The target is a DUF5615 domain-containing protein: MRARLLADADLRYGIVRGLRRREPTVDFQPSQRLIADGVEDPDVLALAAGLERVLVSHDFRTMPGHFYRFLEFRQSPGVILIPQMMPIGQAVEELQMAWACKEAEEFRNQITYLPL

The starting design is a 94-residue minibinder: DEKKEIRKFLIELRKLYRKERDEYMKKHPGEEEPSPEFFQEMYNKLLEKFREYAKENDSELAFEAVDVFEEEFENAGKKGGPLPALVAAAKFLQ

Structure prediction before any mutation:
């Protein structure tokens, strides 16, 4: 089963568009409208878990701490972290490889850091 | 399971390719992307390692994935290097 993805509000849209172009069957939901009011990391994690989607984010600063605290009480489909400064083309390549090589279950309850 | 182990190996091939590409680009700062010759060289190197893996593990499935890897590189040509071929092999093993 391929992972279903949710883009954090701060995820550069070029990454979402780029992966969709390379993998037309990918289920990658943007969440830009949901996070317009500054939704906090615990609420975004709960949203992703409720949607059964792996959260894709640039937030290296606070997401890891919130994620491991979230896991104390709930299971998560997982988080993929991509450096903000990684060029769009490289980010798409790394995400494509992770998506193609890993089943959805392989992202559960952990953070996958890109590059692989 | 065997598919999962082979996909883990494909990730290692990806890491090797990324390291070699980064080193190449450092030595060629005026180029926007690697040369077709670099792509062919990296394809040959990855293919050799993939075949060695399949042989060492006596894995018919891995040999089938090697065939997919070869076919995709031949069909896609040298544009984008060996990455599309790695992705094709990974998708075959899903």
């Amino acid at each position: 089963m391929r992972a279903r993805l949710l883009a954090d509000a701060d995820l550069r849209y070029g990454i979402v568009r780029g992966l969709r172009r390379r993998e037309p069957t990918v289920d990658f939901q943007p969440s830009q409208r949901l996070i317009a009011d500054g939704v906090e990391d615990p609420d975004v994690l709960a949203l992703a878990a409720g949607l059964e989607r792996v959260l894709v984010s640039h937030d290296f600063r606070t997401m890891p701490g919130h994620f491991y605290r979230f896991l104390e009480f709930r299971q998560s489909p997982g988080v993929i972290l991509i450096p903000q400064m990684m060029p769009i083309g490289q980010a798409v390549e790394e995400l494509q490889m992770a998506w193609a090589c890993k089943e959805a279950e392989e992202f559960r309850n952990q953070i996958t850091y890109l590059p692989l | 399971d065997e598919k999962k182990e082979i996909r883990k190996f494909l990730i290692e091939l990806r890491k090797l390719y990324r390291k070699e590409r980064d080193e190449y680009m450092k030595k060629h700062p005026g180029e926007e992307e690697p040369s077709p010759e670099f792509f062919q060289e990296m394809y040959n190197k990855l293919l050799e390692k993939f075949r060695e893996y399949a042989k060492e593990n006596d894995s018919e499935l891995a040999f089938e994935a090697v065939d997919v890897f070869e076919e995709e590189f031949e069909n896609a040509g040298k544009k984008g290097g060996p990455l599309p071929a790695l992705v094709a092999a990974a998708k075959f093993l899903q």

The site centers on a target helix, with acidic Glu93 and Glu94 followed by a nonpolar patch of Met97, Ala100 and Cys101. Around it lie the target's Arg2, Glu23, Glu103, Glu106 and Leu116. The binder meets this surface mainly through helices 1 and 4.

All structures and binding effects here are computed, not measured. Each mutant is made from the running best, initially the starting design, and compared with it. Substitutions always refer to the binder.

## Mutant 1: position 18

Q: What does the charge reversal p.Arg18Glu do in helix 1?

A: Predicted binding is far weaker. Arg18 forms a salt bridge with target Glu94, rests against Pro115 and hydrogen-bonds to the backbone of Leu116. Glutamate loses all of this and puts a negative charge near Glu94, probably turning attraction into repulsion. Binder Leu83 also loses contact with target Glu93.

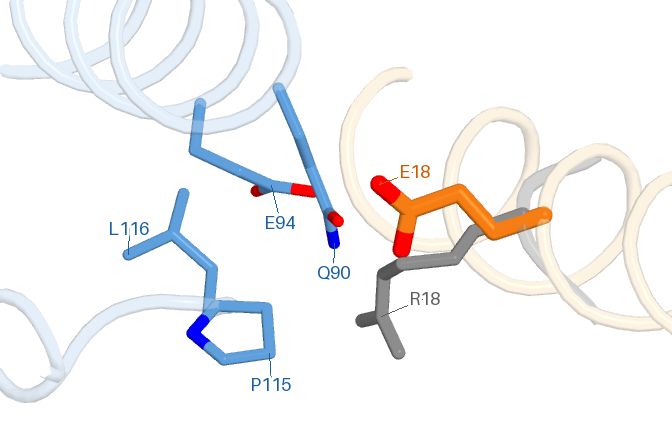
The p.Arg18Glu substitution, with the old side chain gray, the new one orange, and target Gln90, Glu94, Pro115 and Leu116 blue. Here and below, any dashes link polar atoms that lie close in one sampled model; some don't hold up in repeat predictions, and the text doesn't count them.

## Mutant 2: position 91

Q: How does p.Lys91Val, in helix 4, fare?

A: It ranks worse. Lys91 lies against target Glu23 and forms a salt bridge with it. Short, uncharged valine only grazes target Ala100, so the likely cost is a charge pair lost with little in return.

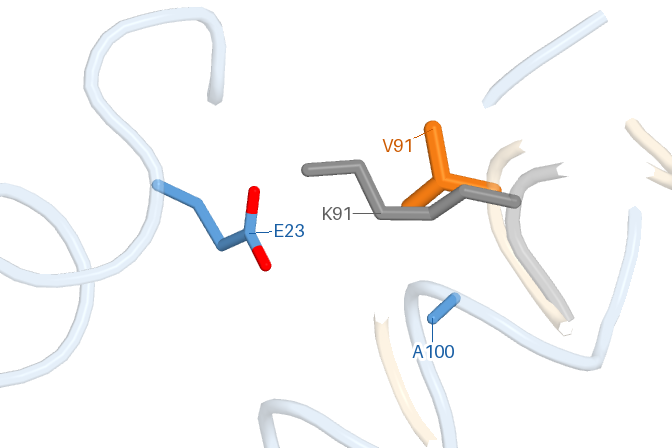
The p.Lys91Val substitution beside target Glu23 and Ala100.

## Mutant 3: position 91

Q: What happens with p.Lys91Tyr at the same position?

A: The mutant is predicted to bind far worse. Tyrosine trades the salt bridge to target Glu23 for a hydrogen bond and packs against Glu23, Trp99 and Ala100. The missing charge may matter, but these contacts do not explain why tyrosine loses more ground than valine.

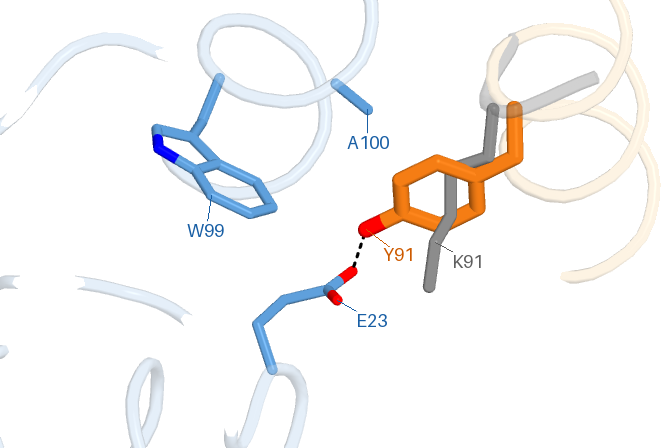
The p.Lys91Tyr substitution with target Glu23, Trp99 and Ala100.

## Mutant 4: positions 11, 87 and 94

Q: What follows from combining p.Ile11Phe, p.Val87Leu and p.Gln94Tyr?

A: The combination ranks far worse. Beforehand, Ile11 in helix 1 touches target Cys101 and Leu116, Val87 in helix 4 touches target Gln96, and the binder's terminal Gln94 meets target Arg2 and hydrogen-bonds to the Ala100 backbone. All three side chains grow, which might crowd the interface. However, the mutant cannot be placed reliably on the target, and no single substitution can be blamed.

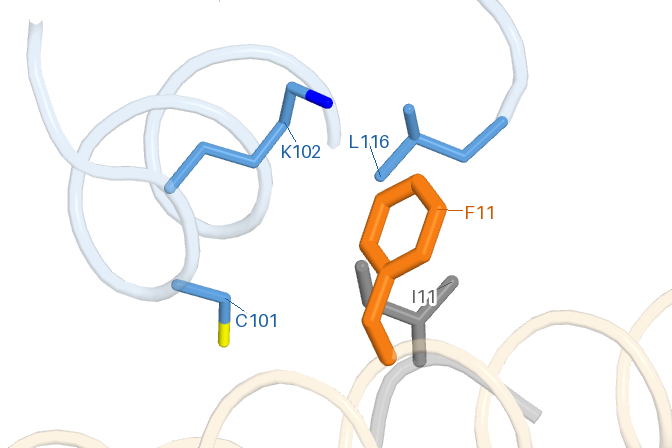
The p.Ile11Phe substitution near target Cys101, Lys102 and Leu116.

## Mutant 5: positions 11, 15 and 90

Q: How do p.Ile11Thr, p.Lys15Arg and p.Ala90Val act together?

A: They make predicted binding much weaker. Threonine brings a hydroxyl to a nonpolar contact, arginine keeps the charge where Lys15 touches target Leu116, and valine adds bulk where Ala90, in helix 4, meets target Ala100. The modelled complex is too uncertain to show new contacts, and the three effects cannot be separated.

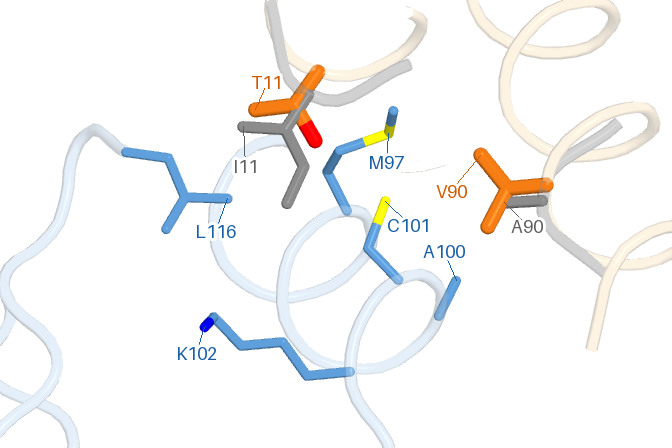
The p.Ile11Thr and p.Ala90Val substitutions with target Met97, Ala100, Cys101, Lys102 and Leu116.

## Mutant 6: position 78

Q: What is the effect of p.Lys78Val, in a binder loop?

A: The ranking is about the same. Neither lysine nor valine keeps a steady hold on the target here, which probably explains why removing the charge matters little.

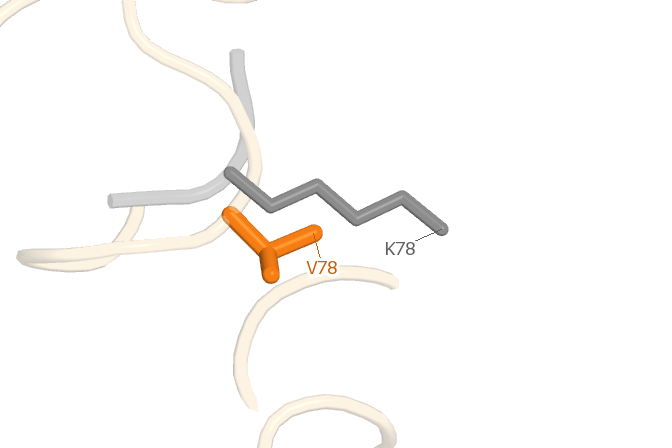
The p.Lys78Val substitution, with no target residue near enough to draw.

## Mutant 7: position 11

Q: How does p.Ile11Tyr fare on its own?

A: It ranks far worse. Tyrosine retains isoleucine's contacts with target Cys101 and Leu116 and adds Met97 and Ala98. Touching more residues need not mean fitting better: a large ring with a polar tip plausibly suits this nonpolar space less well than compact isoleucine.

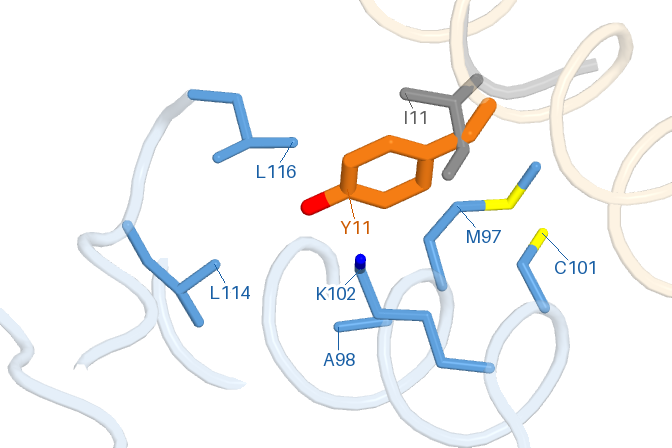
The p.Ile11Tyr substitution among target Met97, Ala98, Cys101 and Leu116.

## Mutant 8: position 45

Q: What does p.Lys45Val do in helix 2?

A: Predicted binding is essentially unchanged. Position 45 makes no lasting target contact with either side chain, so the interface appears indifferent to the swap.

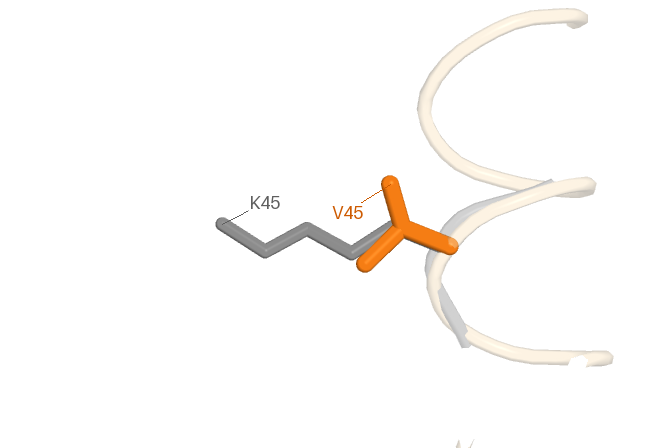
The p.Lys45Val substitution, with no target residue within drawing distance.

## Mutant 9: position 7

Q: What comes of p.Arg7Met in helix 1?

A: Predicted binding is weaker. Arg7 forms salt bridges with target Glu103 and Glu106, packs against Cys101 and hydrogen-bonds to its backbone. Methionine preserves only the packing, suggesting that arginine's charged tip matters. Binder Asp1 no longer sits near the like charge of target Glu103, but any relief seems insufficient.

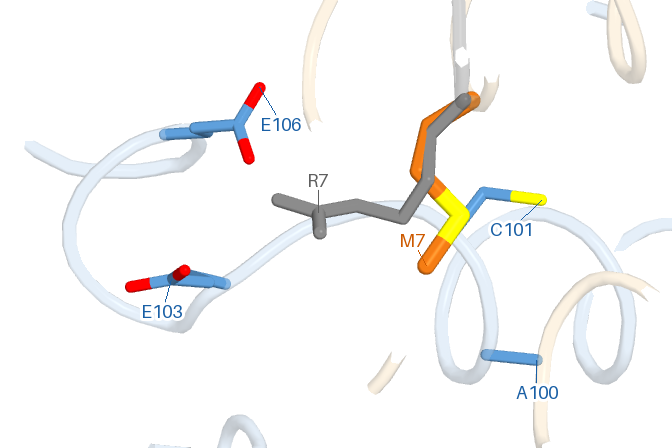
The p.Arg7Met substitution with target Ala100, Cys101, Glu103 and Glu106.

## Mutant 10: position 90

Q: How does p.Ala90Gly, in helix 4, affect the design?

A: The mutant is predicted to bind far better and replaces the starting design as the running best. Alanine presses against target Ala100, whereas glycine only brushes Ala100 and Cys101. New contacts appear nearby: binder Arg7 with target Glu103, binder Leu10 with target Cys101, and binder Val87 with target Ala100. The close approach of binder Asp1 to target Glu103 also disappears. Glycine usually destabilizes a helix, but removing this methyl group may let the two proteins settle closer together.

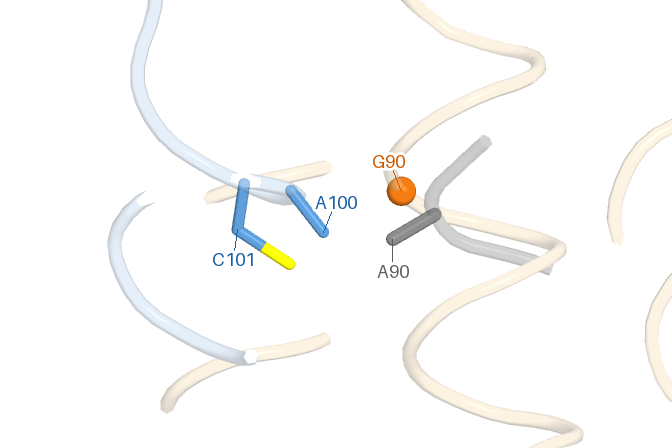
The p.Ala90Gly substitution opposite target Ala100 and Cys101.

## Mutant 11: positions 14, 90 and 91

Q: What results from p.Arg14Val, p.Gly90Val and p.Lys91Arg together?

A: This mutant ranks far worse. In the running best, Arg14 of helix 1 forms salt bridges with target Glu93 and Glu94 and touches Met97, while Lys91 reaches target Arg2, Glu23, Trp99 and Ala100. No dependable arrangement emerges for the mutant. Lost charge at 14 and added bulk at 90 are plausible causes, but neither is isolated.

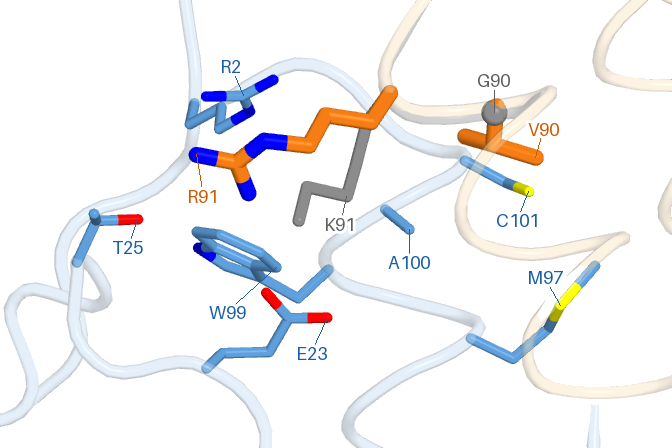
The p.Lys91Arg and p.Gly90Val substitutions laid onto the earlier design's pose, near target Arg2, Glu23, Trp99, Ala100 and Cys101.

## Mutant 12: positions 14, 23 and 39

Q: How does the design respond to p.Arg14Tyr, p.Glu23Ala and p.Phe39Lys?

A: Predicted binding is stronger, and all three substitutions join Gly90 in the running best. Tyr14 replaces the salt bridges to target Glu93 and Glu94 with hydrogen bonds and packs against both residues, Met97 and Leu116. Binder Leu83 gains contact with target Met97, and Lys91 gains a backbone hydrogen bond to target Ala100, while Arg18 leaves target Pro115.

Binder positions 23 and 39, in helices 1 and 2, have no stable target contact before or after. Tyrosine is therefore a tempting explanation, but the gain can be assigned only to the set.

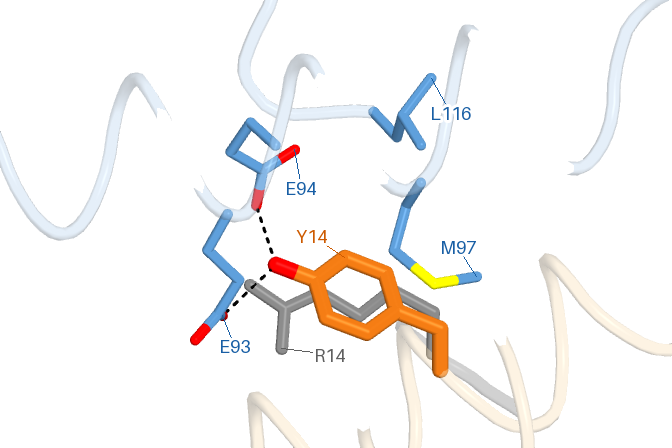
The p.Arg14Tyr substitution with target Glu93, Glu94, Met97 and Leu116.

## Mutant 13: position 21

Q: What does p.Arg21Tyr do farther along helix 1?

A: It ranks about the same and is not kept. The salt bridge to target Glu93 disappears, and tyrosine finds no steady partner. Binder Tyr14 also loses Glu93, and Ile11 loses target Leu116. In possible compensation, binder Arg18 pairs with target Glu93 and touches Gln90, while Lys15 settles against target Leu116.

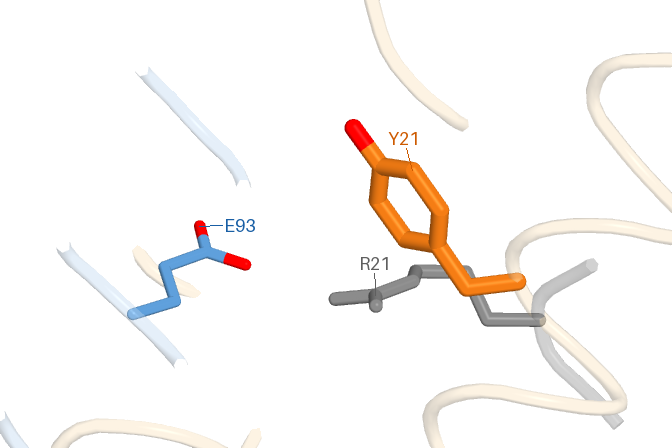
The p.Arg21Tyr substitution beside target Glu93.

## Mutant 14: positions 6, 14 and 30

Q: What is the joint effect of p.Ile6Leu, p.Tyr14Phe and p.Gly30Asn?

A: Predicted binding hardly moves, so the running best stands. Phe14 keeps the packing against target Glu93, Glu94, Met97 and Leu116 without tyrosine's hydrogen bonds, hinting that the ring matters more than the hydroxyl. Target Ala100 loses its contact with binder Val87 and its backbone hydrogen bond with Lys91. Positions 6, in helix 1, and 30, in a loop, stay out of the interface.

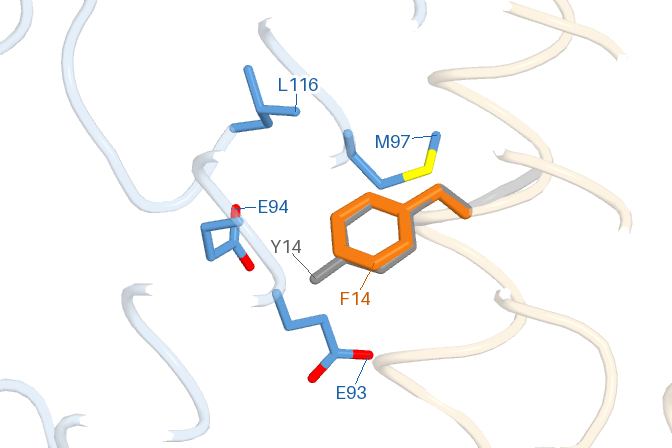
The p.Tyr14Phe substitution with target Glu93, Glu94, Met97 and Leu116.

## Mutant 15: positions 15, 87 and 93

Q: Where do p.Lys15Trp, p.Val87Ile and p.Leu93Lys leave the design?

A: It is predicted to bind much worse. Trp15 packs against target Leu116 and hydrogen-bonds to its backbone, where lysine only skims it. Ile87 keeps target Gln96 but exchanges Ala100 for Met97, and binder Lys93, in helix 4, loses leucine's faint contact with target Glu103. Meanwhile, binder Leu10 loses target Cys101, and Ile11 loses target Lys102 and Leu116. Added bulk may disturb this central packing, though the responsible substitution is unknown.

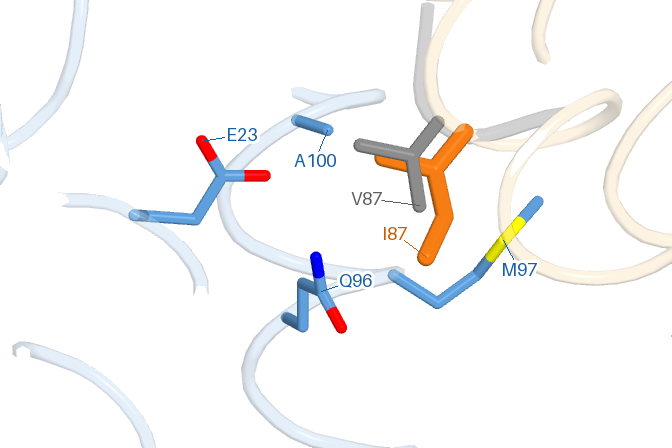
The p.Val87Ile substitution near target Glu23, Gln96, Met97 and Ala100.

## Mutant 16: positions 80, 83 and 91

Q: What happens with p.Gly80Lys, p.Leu83Tyr and p.Lys91Leu?

A: The mutant ranks roughly level and is not carried forward. Leu91 still touches target Trp99 and Ala100 but gives up Arg2, the Glu23 salt bridge and the backbone hydrogen bonds. Tyr83, in helix 4, keeps leucine's contacts with target Glu93 and Met97, packs against Gln96, and hydrogen-bonds to Gln96 and the Glu93 backbone. Binder Lys15 gains packing with target Leu116, Val87 loses target Ala100, and loop position 80 remains without a steady partner. Gains and losses may cancel.

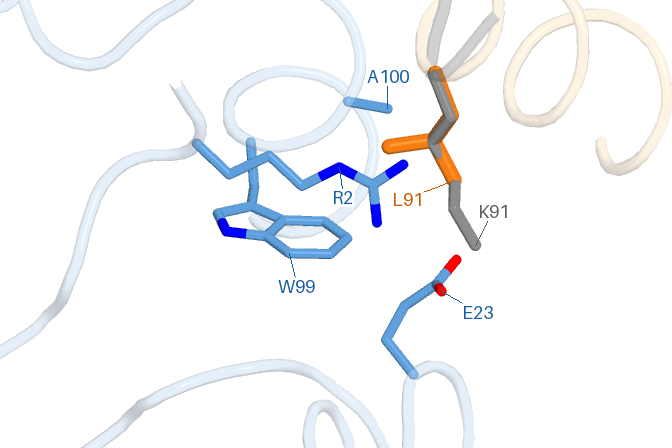
The p.Lys91Leu substitution with target Arg2, Glu23, Trp99 and Ala100.

## What the predictions favor

The overall best is mutant 12, carrying p.Arg14Tyr, p.Glu23Ala, p.Phe39Lys and the inherited p.Ala90Gly. It ranks far better than the start, and its interface is predicted with confidence.

Its sequence is: DEKKEIRKFLIELYKLYRKERDAYMKKHPGEEEPSPEFKQEMYNKLLEKFREYAKENDSELAFEAVDVFEEEFENAGKKGGPLPALVAAGKFLQ

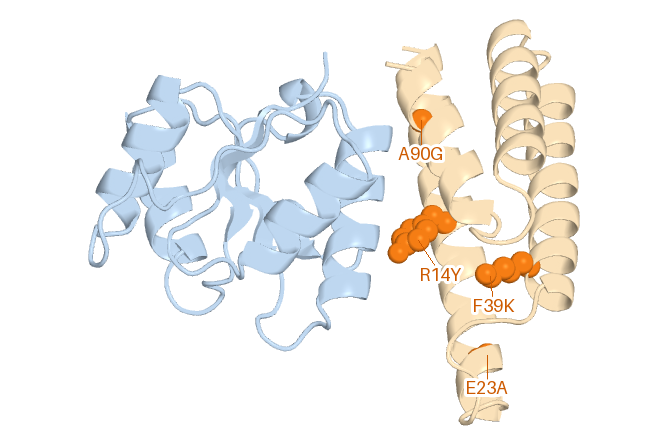
The whole final complex, with the target pale blue, the binder pale orange, and side chains that differ from the start as orange spheres.

The predictions favor a snug nonpolar center bordered by positive charges. On binder helix 1, that means arginine at 7 for target Glu103 and Glu106, and arginine at 18 for target Glu94 and the Leu116 backbone. Binder Leu10 and Ile11 supply aliphatic packing against target Cys101. An aromatic ring at 14 appears to suit target Met97 and Leu116, although it is tested only alongside other substitutions. The salt bridge from binder Arg21 seems dispensable.

On helix 4, the clearest preference is glycine at 90, opposite target Ala100. Binder Leu83, Leu86 and Val87 cover the neighboring stretch of the target helix. Lysine at 91 is favored for target Glu23, though leucine is tolerated in one combination that includes Tyr83.

The predictions argue against an acid at binder position 18, tyrosine at 11, and removing the charge at 7 or 91 without compensation. More tentatively, since the evidence comes from combined substitutions, they also discourage extra bulk at 87 and valine at 90.